# Edge-strand recognition of prefoldin subunit 1 by a minibinder

The starting design was a 64-residue minibinder that laid its second strand alongside a strand of its target, prefoldin subunit 1 from seed plants.

Target sequence: MADEATRAAFMEIQASMIELTGKLKQVQNQMRNKEGDRKRAFLTLEELRPLPEETNTYKSIGRTFVLEPKTVLEGEQEQKLKDSEAAVASLQTSKEYLEKQVAEVENNLRELLQQEPGIAQQIMSMSM

Starting binder: SPRARHFTFRSDRPEAFLAIKDGRATAIISNENDSPVRVTIDRPDGSVLVVTVDARAVVRVRLE

Predicted complex (target, then binder):
């Protein structure tokens, strides 16, 4: 049987892993959303840029369309591209930090299992 | 002024742009949602066009 200190250490590691993997999933979801925003801005620009000069362009607002110059629409999409790229870069940094923390917790778990080889079997039998 | 067209959107109003030149009209529709959206477009001749835009997608639709 694992002693109380070893069992407490295991539970603390498990709690840390749950918290970190939850945060990592949130960051990954935010990254996916920002990459989608970037892709849509890029595709919208691909449709706007080849439009002939003097094309009347409109932006949807509610149920209506408001005339907006092509250059203004392009500028808005270019800003969205820039903002989404910056957001992805920031989220990538957060993801890398969290991945390092997960790796550290995984190493702590591995060390604990080496010191107490029977704890994994004991925990599995309790959860069953 | 360019010829206006009536576009009817459901409660999910995706970002859309209209380009009109020489009697030709094209819509660019960007769906920000994680689910498909149906866009109903009323044309000046009274006909109706229904376009389904996949989740997170951009489509180009010829109106005229």

Binder Ala16, Leu18 and Ile20 formed backbone hydrogen bonds with target Ser60, Tyr58 and Asn56. Binder Phe17, Ile28, Val58 and Arg60 lay against the target helix spanning Arg40 to Leu48, while binder Glu15 paired with target Lys80.

All structures and binding effects here came from computation, not measurement. Each variant carried mutations in the binder and was compared with the incumbent, the best design up to that point.

## Phenylalanine 7 to tryptophan, isoleucine 28 to arginine

This pair was predicted to be strongly deleterious, and no reliable binding pose emerged. Binder Ile28 had rested on target Glu47 and Leu48, whereas loop residue Phe7 only grazed target Phe65. Arginine may have suited the leucine poorly despite the neighbouring acid.

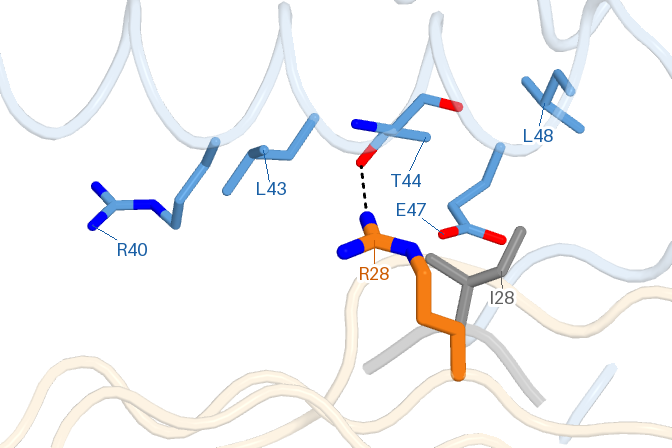
Isoleucine 28 (gray) to arginine (orange), with target residues including Glu47 and Leu48 in blue. Only one of the repeated predictions is pictured each time, with dashes for its possible hydrogen bonds; the discussion ignores those that don't recur across predictions.

## Lysine 21 to methionine, serine 30 to aspartate, asparagine 31 to threonine

The variant ranked far lower and could not be placed with confidence. Binder Lys21 had lain against target Pro52 and Thr55, while third-strand residues 30 and 31 only brushed target Arg40. These contacts did not single out a cause.

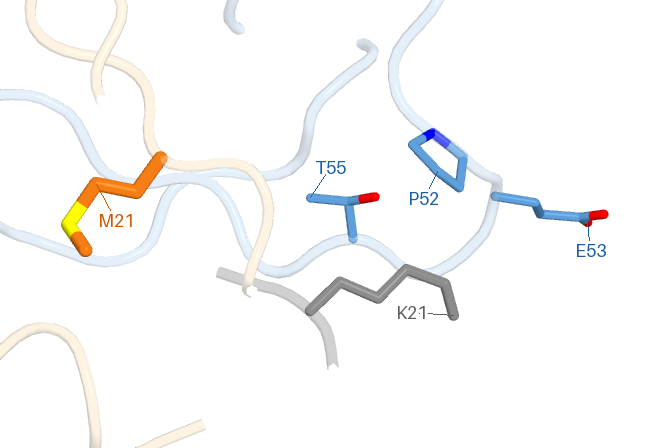
Lysine 21 to methionine, overlaid on the earlier pose near target Pro52, Glu53 and Thr55.

## Proline 2 to isoleucine, glutamate 32 to aspartate, arginine 60 to phenylalanine

These mutations were predicted to be strongly deleterious. Binder Ile2 gained a backbone hydrogen bond to target Leu67, and Asp32 remained peripheral. Phe60 still touched target Glu47 but could not form arginine's salt bridge, a plausible source of the loss.

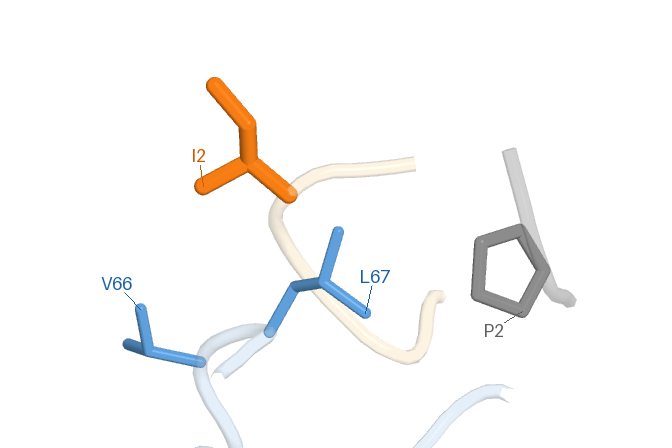
Proline 2 to isoleucine near target Val66 and Leu67, with the old binder superimposed.

## Phenylalanine 7 to histidine, phenylalanine 17 to leucine

This variant ranked lower, although binder His7 settled against target Phe65. Leu17 kept target Lys59 and Leu73 but exchanged Thr44 for Leu48, and binder Glu15 lost its hydrogen bond to target Gln77. Leucine may have filled this space less well than an aromatic ring.

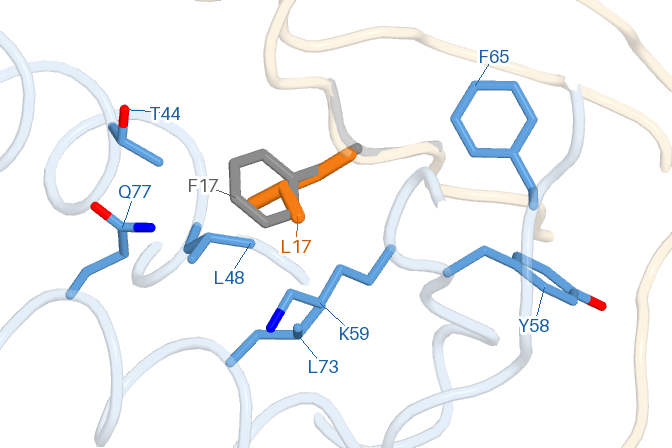
Phenylalanine 17 to leucine among target Thr44, Leu48, Lys59 and Leu73.

## Proline 2 to isoleucine, isoleucine 28 to aspartate, arginine 56 to lysine

The combination ranked far lower, with no dependable pose. Lys56 retained the binder's positive charge at a position near target Arg40. Asp28 was more suspect, putting an acid where a hydrocarbon had met target Glu47 and Leu48.

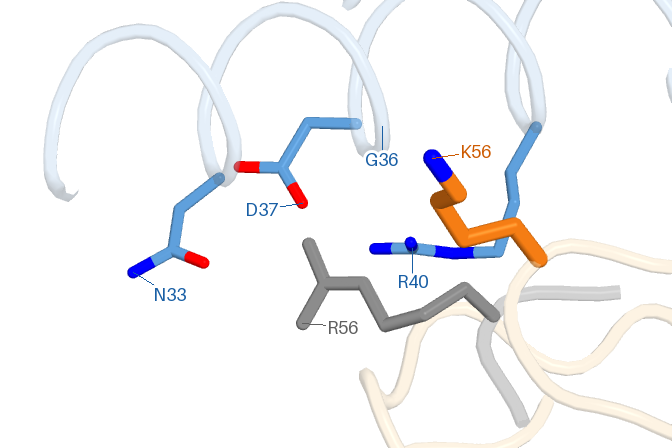
Arginine 56 to lysine, overlaid on the earlier pose near target Asn33, Asp37 and Arg40.

## Isoleucine 20 to glycine, isoleucine 28 to threonine

A strongly deleterious effect was predicted, and the pose became uncertain. Glycine removed the side chain that had covered target Tyr58 and probably loosened the pairing strand. Threonine kept isoleucine's branching but offered target Leu48 less nonpolar surface.

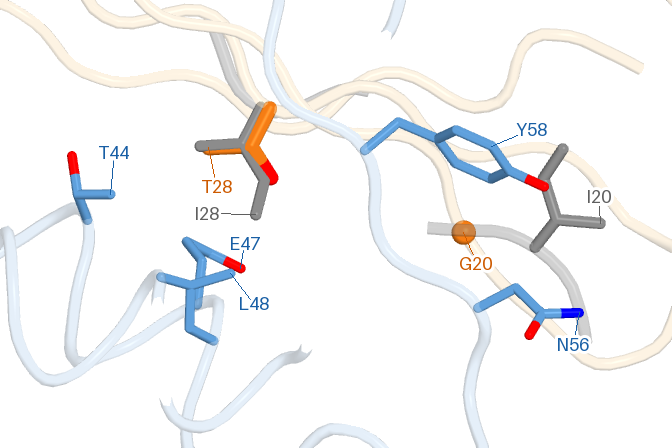
Isoleucine 20 to glycine and isoleucine 28 to threonine, overlaid on the earlier pose near target Leu48 and Tyr58.

## Phenylalanine 9 to isoleucine, phenylalanine 17 to tryptophan

This pair was predicted to be beneficial and became the incumbent. Ile9, in the binder's first strand, kept target Phe65 and added packing and a backbone hydrogen bond with Arg63. The larger Trp17 retained target Thr44, Lys59 and Leu73 and also reached Gln77, which lost its bond to binder Glu15. Either mutation, or both, could have supplied the gain.

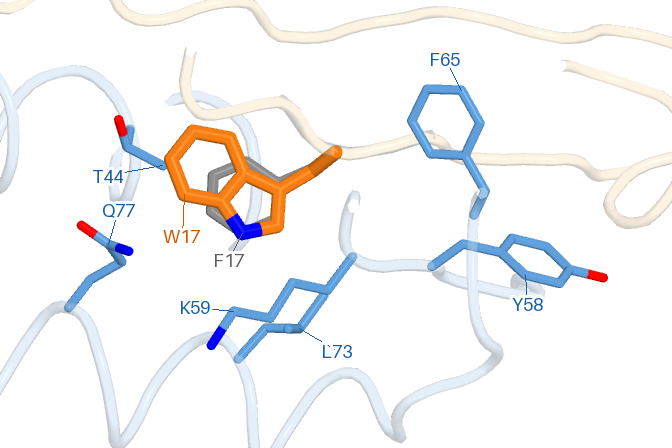
Phenylalanine 17 to tryptophan among target Thr44, Lys59, Leu73 and Gln77.

## Proline 2 to arginine, threonine 8 to serine, alanine 19 to leucine

The variant ranked below the new incumbent. Binder Arg2 bonded to the backbone of target Leu67, and Ser8 stayed marginal. Leu19 added target Thr57 to alanine's contact with Leu51, but binder Ile28 lost target Leu48, suggesting that the extra bulk disturbed neighbouring packing.

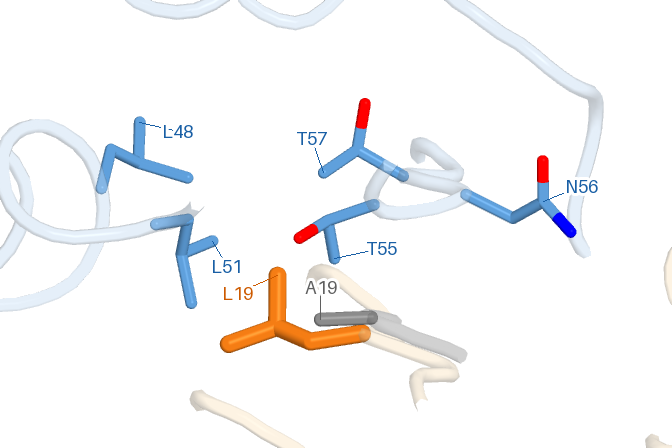
Alanine 19 to leucine near target Leu48, Leu51 and Thr57.

## Isoleucine 9 to asparagine, glutamate 15 to histidine, isoleucine 28 to histidine

Together these were predicted to be strongly deleterious, leaving no trustworthy pose. Polar side chains replaced both isoleucines, which had touched target Phe65 and Leu48, and the acid that paired with target Lys80 was gone. Any of these losses could have contributed.

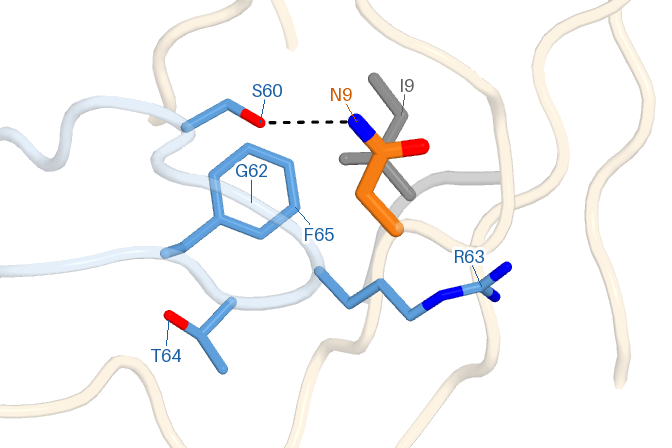
Isoleucine 9 to asparagine near target Arg63 and Phe65.

## Glutamate 15 to histidine, isoleucine 28 to leucine, alanine 57 to asparagine

This variant ranked far lower. Binder His15 lacked the salt bridge to target Lys80, and Asn57 only skimmed the helix. Leu28 touched target Thr44 and Glu47 but missed Leu48, hinting that shape mattered here as well as hydrophobicity.

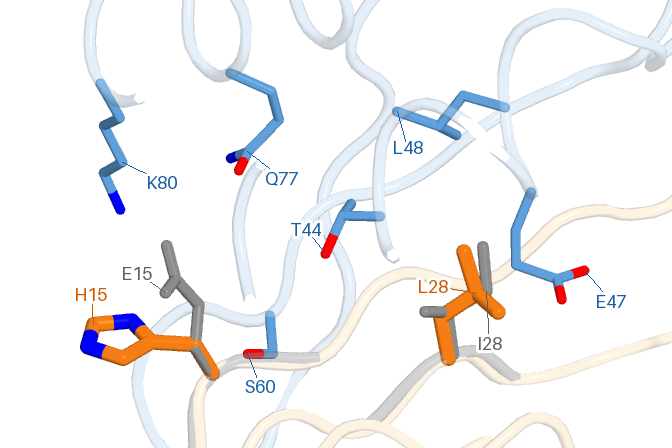
Isoleucine 28 to leucine and glutamate 15 to histidine, with target Thr44, Glu47, Leu48 and Lys80.

## Isoleucine 9 to threonine, lysine 21 to histidine, glutamate 32 to proline

The predicted effect was deleterious. Binder His21 preserved lysine's contacts with the target loop, and Pro32 remained peripheral. Thr9, however, let go of target Arg63 and Phe65, so the smaller, more polar side chain was the likeliest cause.

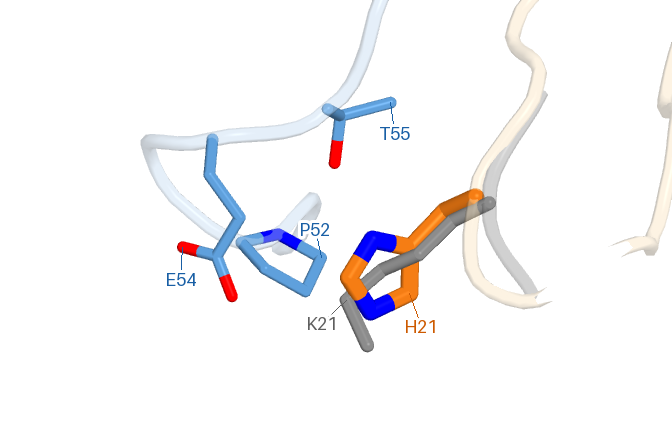
Lysine 21 to histidine beside target Pro52, Glu54 and Thr55.

## Serine 1 to valine, isoleucine 9 to aspartate, arginine 13 to asparagine

These mutations ranked lower. Binder Val1 traded a hydrogen bond to target Tyr58 for packing, and Asn13 bonded to the backbone of target Gly62. Asp9 made no lasting contact, even with positively charged target Arg63, again suggesting that this position needed a nonpolar side chain.

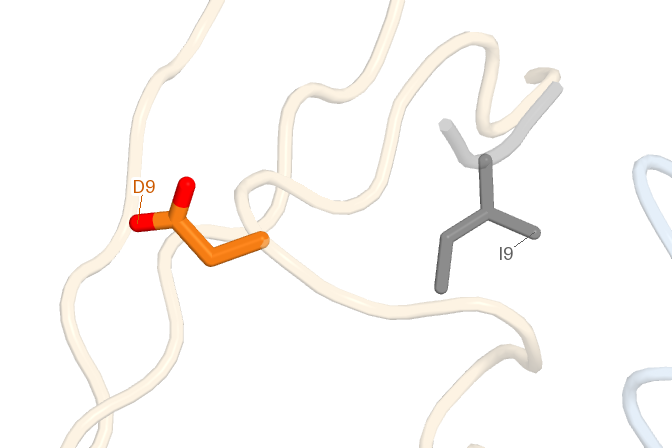
Isoleucine 9 to aspartate, with the old binder superimposed and no target residue close enough to draw.

## Arginine 3 to tyrosine, threonine 8 to serine

This pair was predicted to be neutral, and the incumbent stayed. Tyr3, in the binder's opening loop, gained contact with target Val66 to no evident advantage. Ser8, like threonine, only grazed target Arg63 and Phe65.

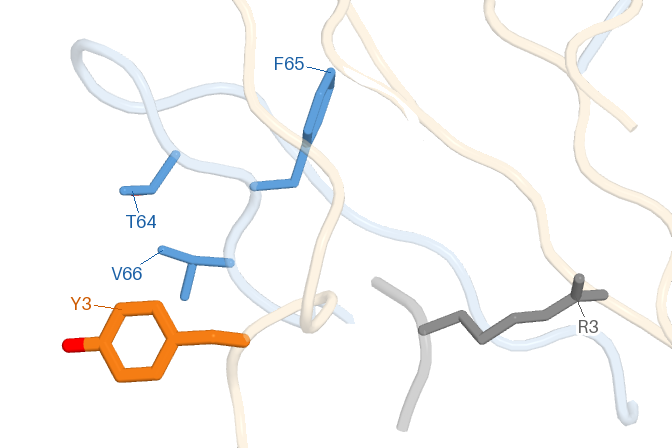
Arginine 3 to tyrosine near target Val66, with the old binder superimposed.

## Isoleucine 28 to methionine, serine 30 to threonine, alanine 57 to methionine

The variant ranked far lower. Binder Thr30 leaned on target Arg40, which Met57 hardly reached. Met28 exchanged target Leu48 for Leu43, while binder Trp17 left target Lys59 for Glu47 and Leu48. The interface seemed to have shifted into a poorer arrangement.

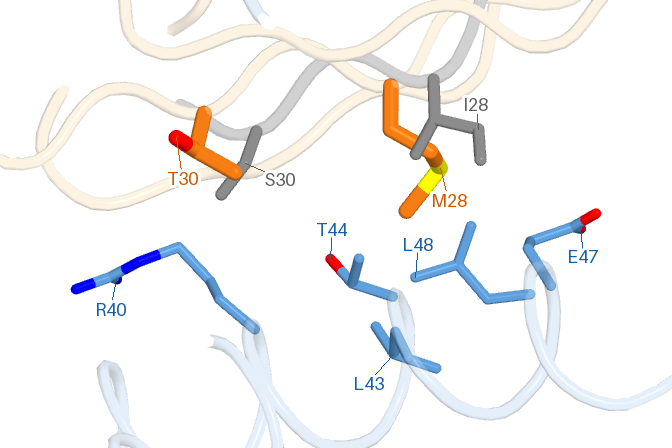
Isoleucine 28 to methionine and serine 30 to threonine along target Arg40, Leu43, Glu47 and Leu48.

## Leucine 18 to valine, isoleucine 20 to leucine, glutamate 32 to asparagine

These modest substitutions were predicted to be strongly deleterious. Binder Val18 and Leu20 kept their backbone hydrogen bonds, but both lost their packing against target Tyr58, while Asn32 stayed marginal. Strand pairing apparently needed support from well-fitted side chains.

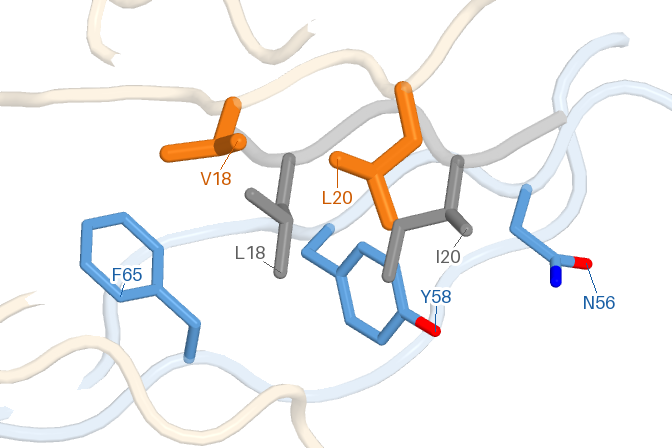
Leucine 18 to valine and isoleucine 20 to leucine, with target Asn56, Tyr58 and Phe65.

## Proline 2 to arginine, proline 14 to valine, glutamate 32 to proline

This variant ranked higher and became the incumbent. Binder Arg2, which unlike proline has a backbone NH, formed a main-chain hydrogen bond with target Leu67. Loop residues Val14 and Pro32 made little or no contact. The same bond had appeared in lower-ranked variants, so it could not alone explain the result.

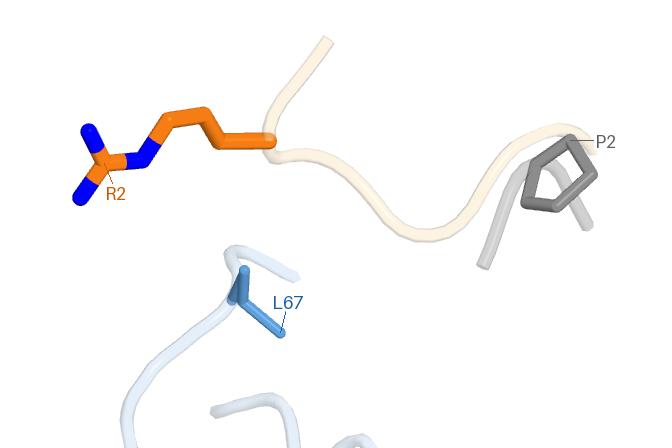
Proline 2 to arginine beside target Leu67, with the old binder superimposed.

## Alanine 4 to valine, alanine 16 to proline, leucine 18 to alanine

A strongly deleterious effect was predicted. All three binder positions kept their target partners, but Pro16 lost a hydrogen bond to target Ser60, and binder Ile9 parted from target Arg63. Proline may have strained the strand, while Ala18 offered target Tyr58 and Phe65 less surface.

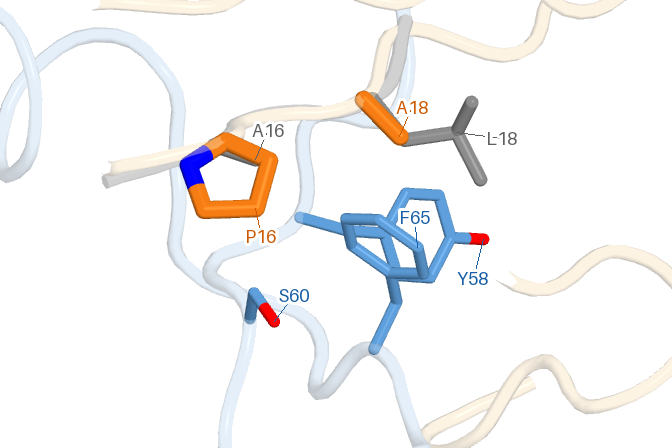
Leucine 18 to alanine and alanine 16 to proline, with target Tyr58, Ser60 and Phe65.

## Threonine 8 to serine, valine 51 to alanine

The pair was predicted to be neutral and was not retained. Binder position 8 stayed at the fringe of target Arg63 and Phe65, and fifth-strand position 51 had no persistent contact before or after.

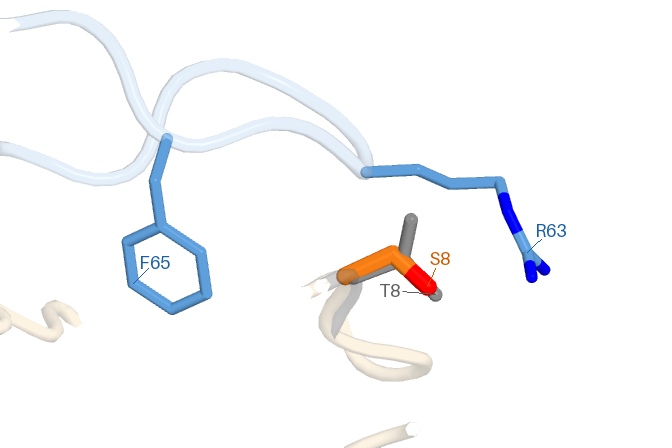
Threonine 8 to serine near target Arg63 and Phe65.

## The final design

The best design carried Arg2, Ile9, Val14, Trp17 and Pro32. It ranked far higher than the start, and its interface was predicted with confidence.

Final binder: SRRARHFTIRSDRVEAWLAIKDGRATAIISNPNDSPVRVTIDRPDGSVLVVTVDARAVVRVRLE

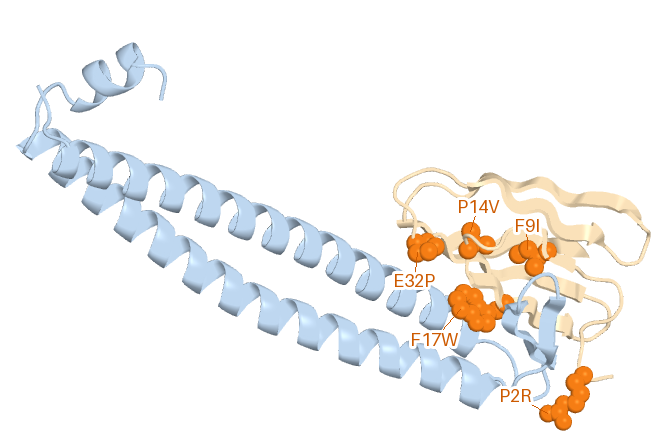
The final complex, with the target pale blue, the binder pale orange and the mutated side chains as orange spheres.

## What the target favored

The predictions favored a binder strand paired with target Asn56, Tyr58 and Ser60, supported by Leu18 and Ile20 against target Tyr58. They also favored isoleucine at binder position 9, beside target Arg63 and Phe65, a large aromatic at 17 and a small residue at 19. Glu15 and Arg60 supplied complementary charges for target Lys80 and Glu47.

Isoleucine appeared best at binder position 28, against target Glu47 and Leu48: every variant replacing it ranked far lower, although each carried other mutations. The predictions likewise argued against polar residues at 9, proline at 16, smaller or reshaped side chains at 18 and 20, and removal of either salt bridge.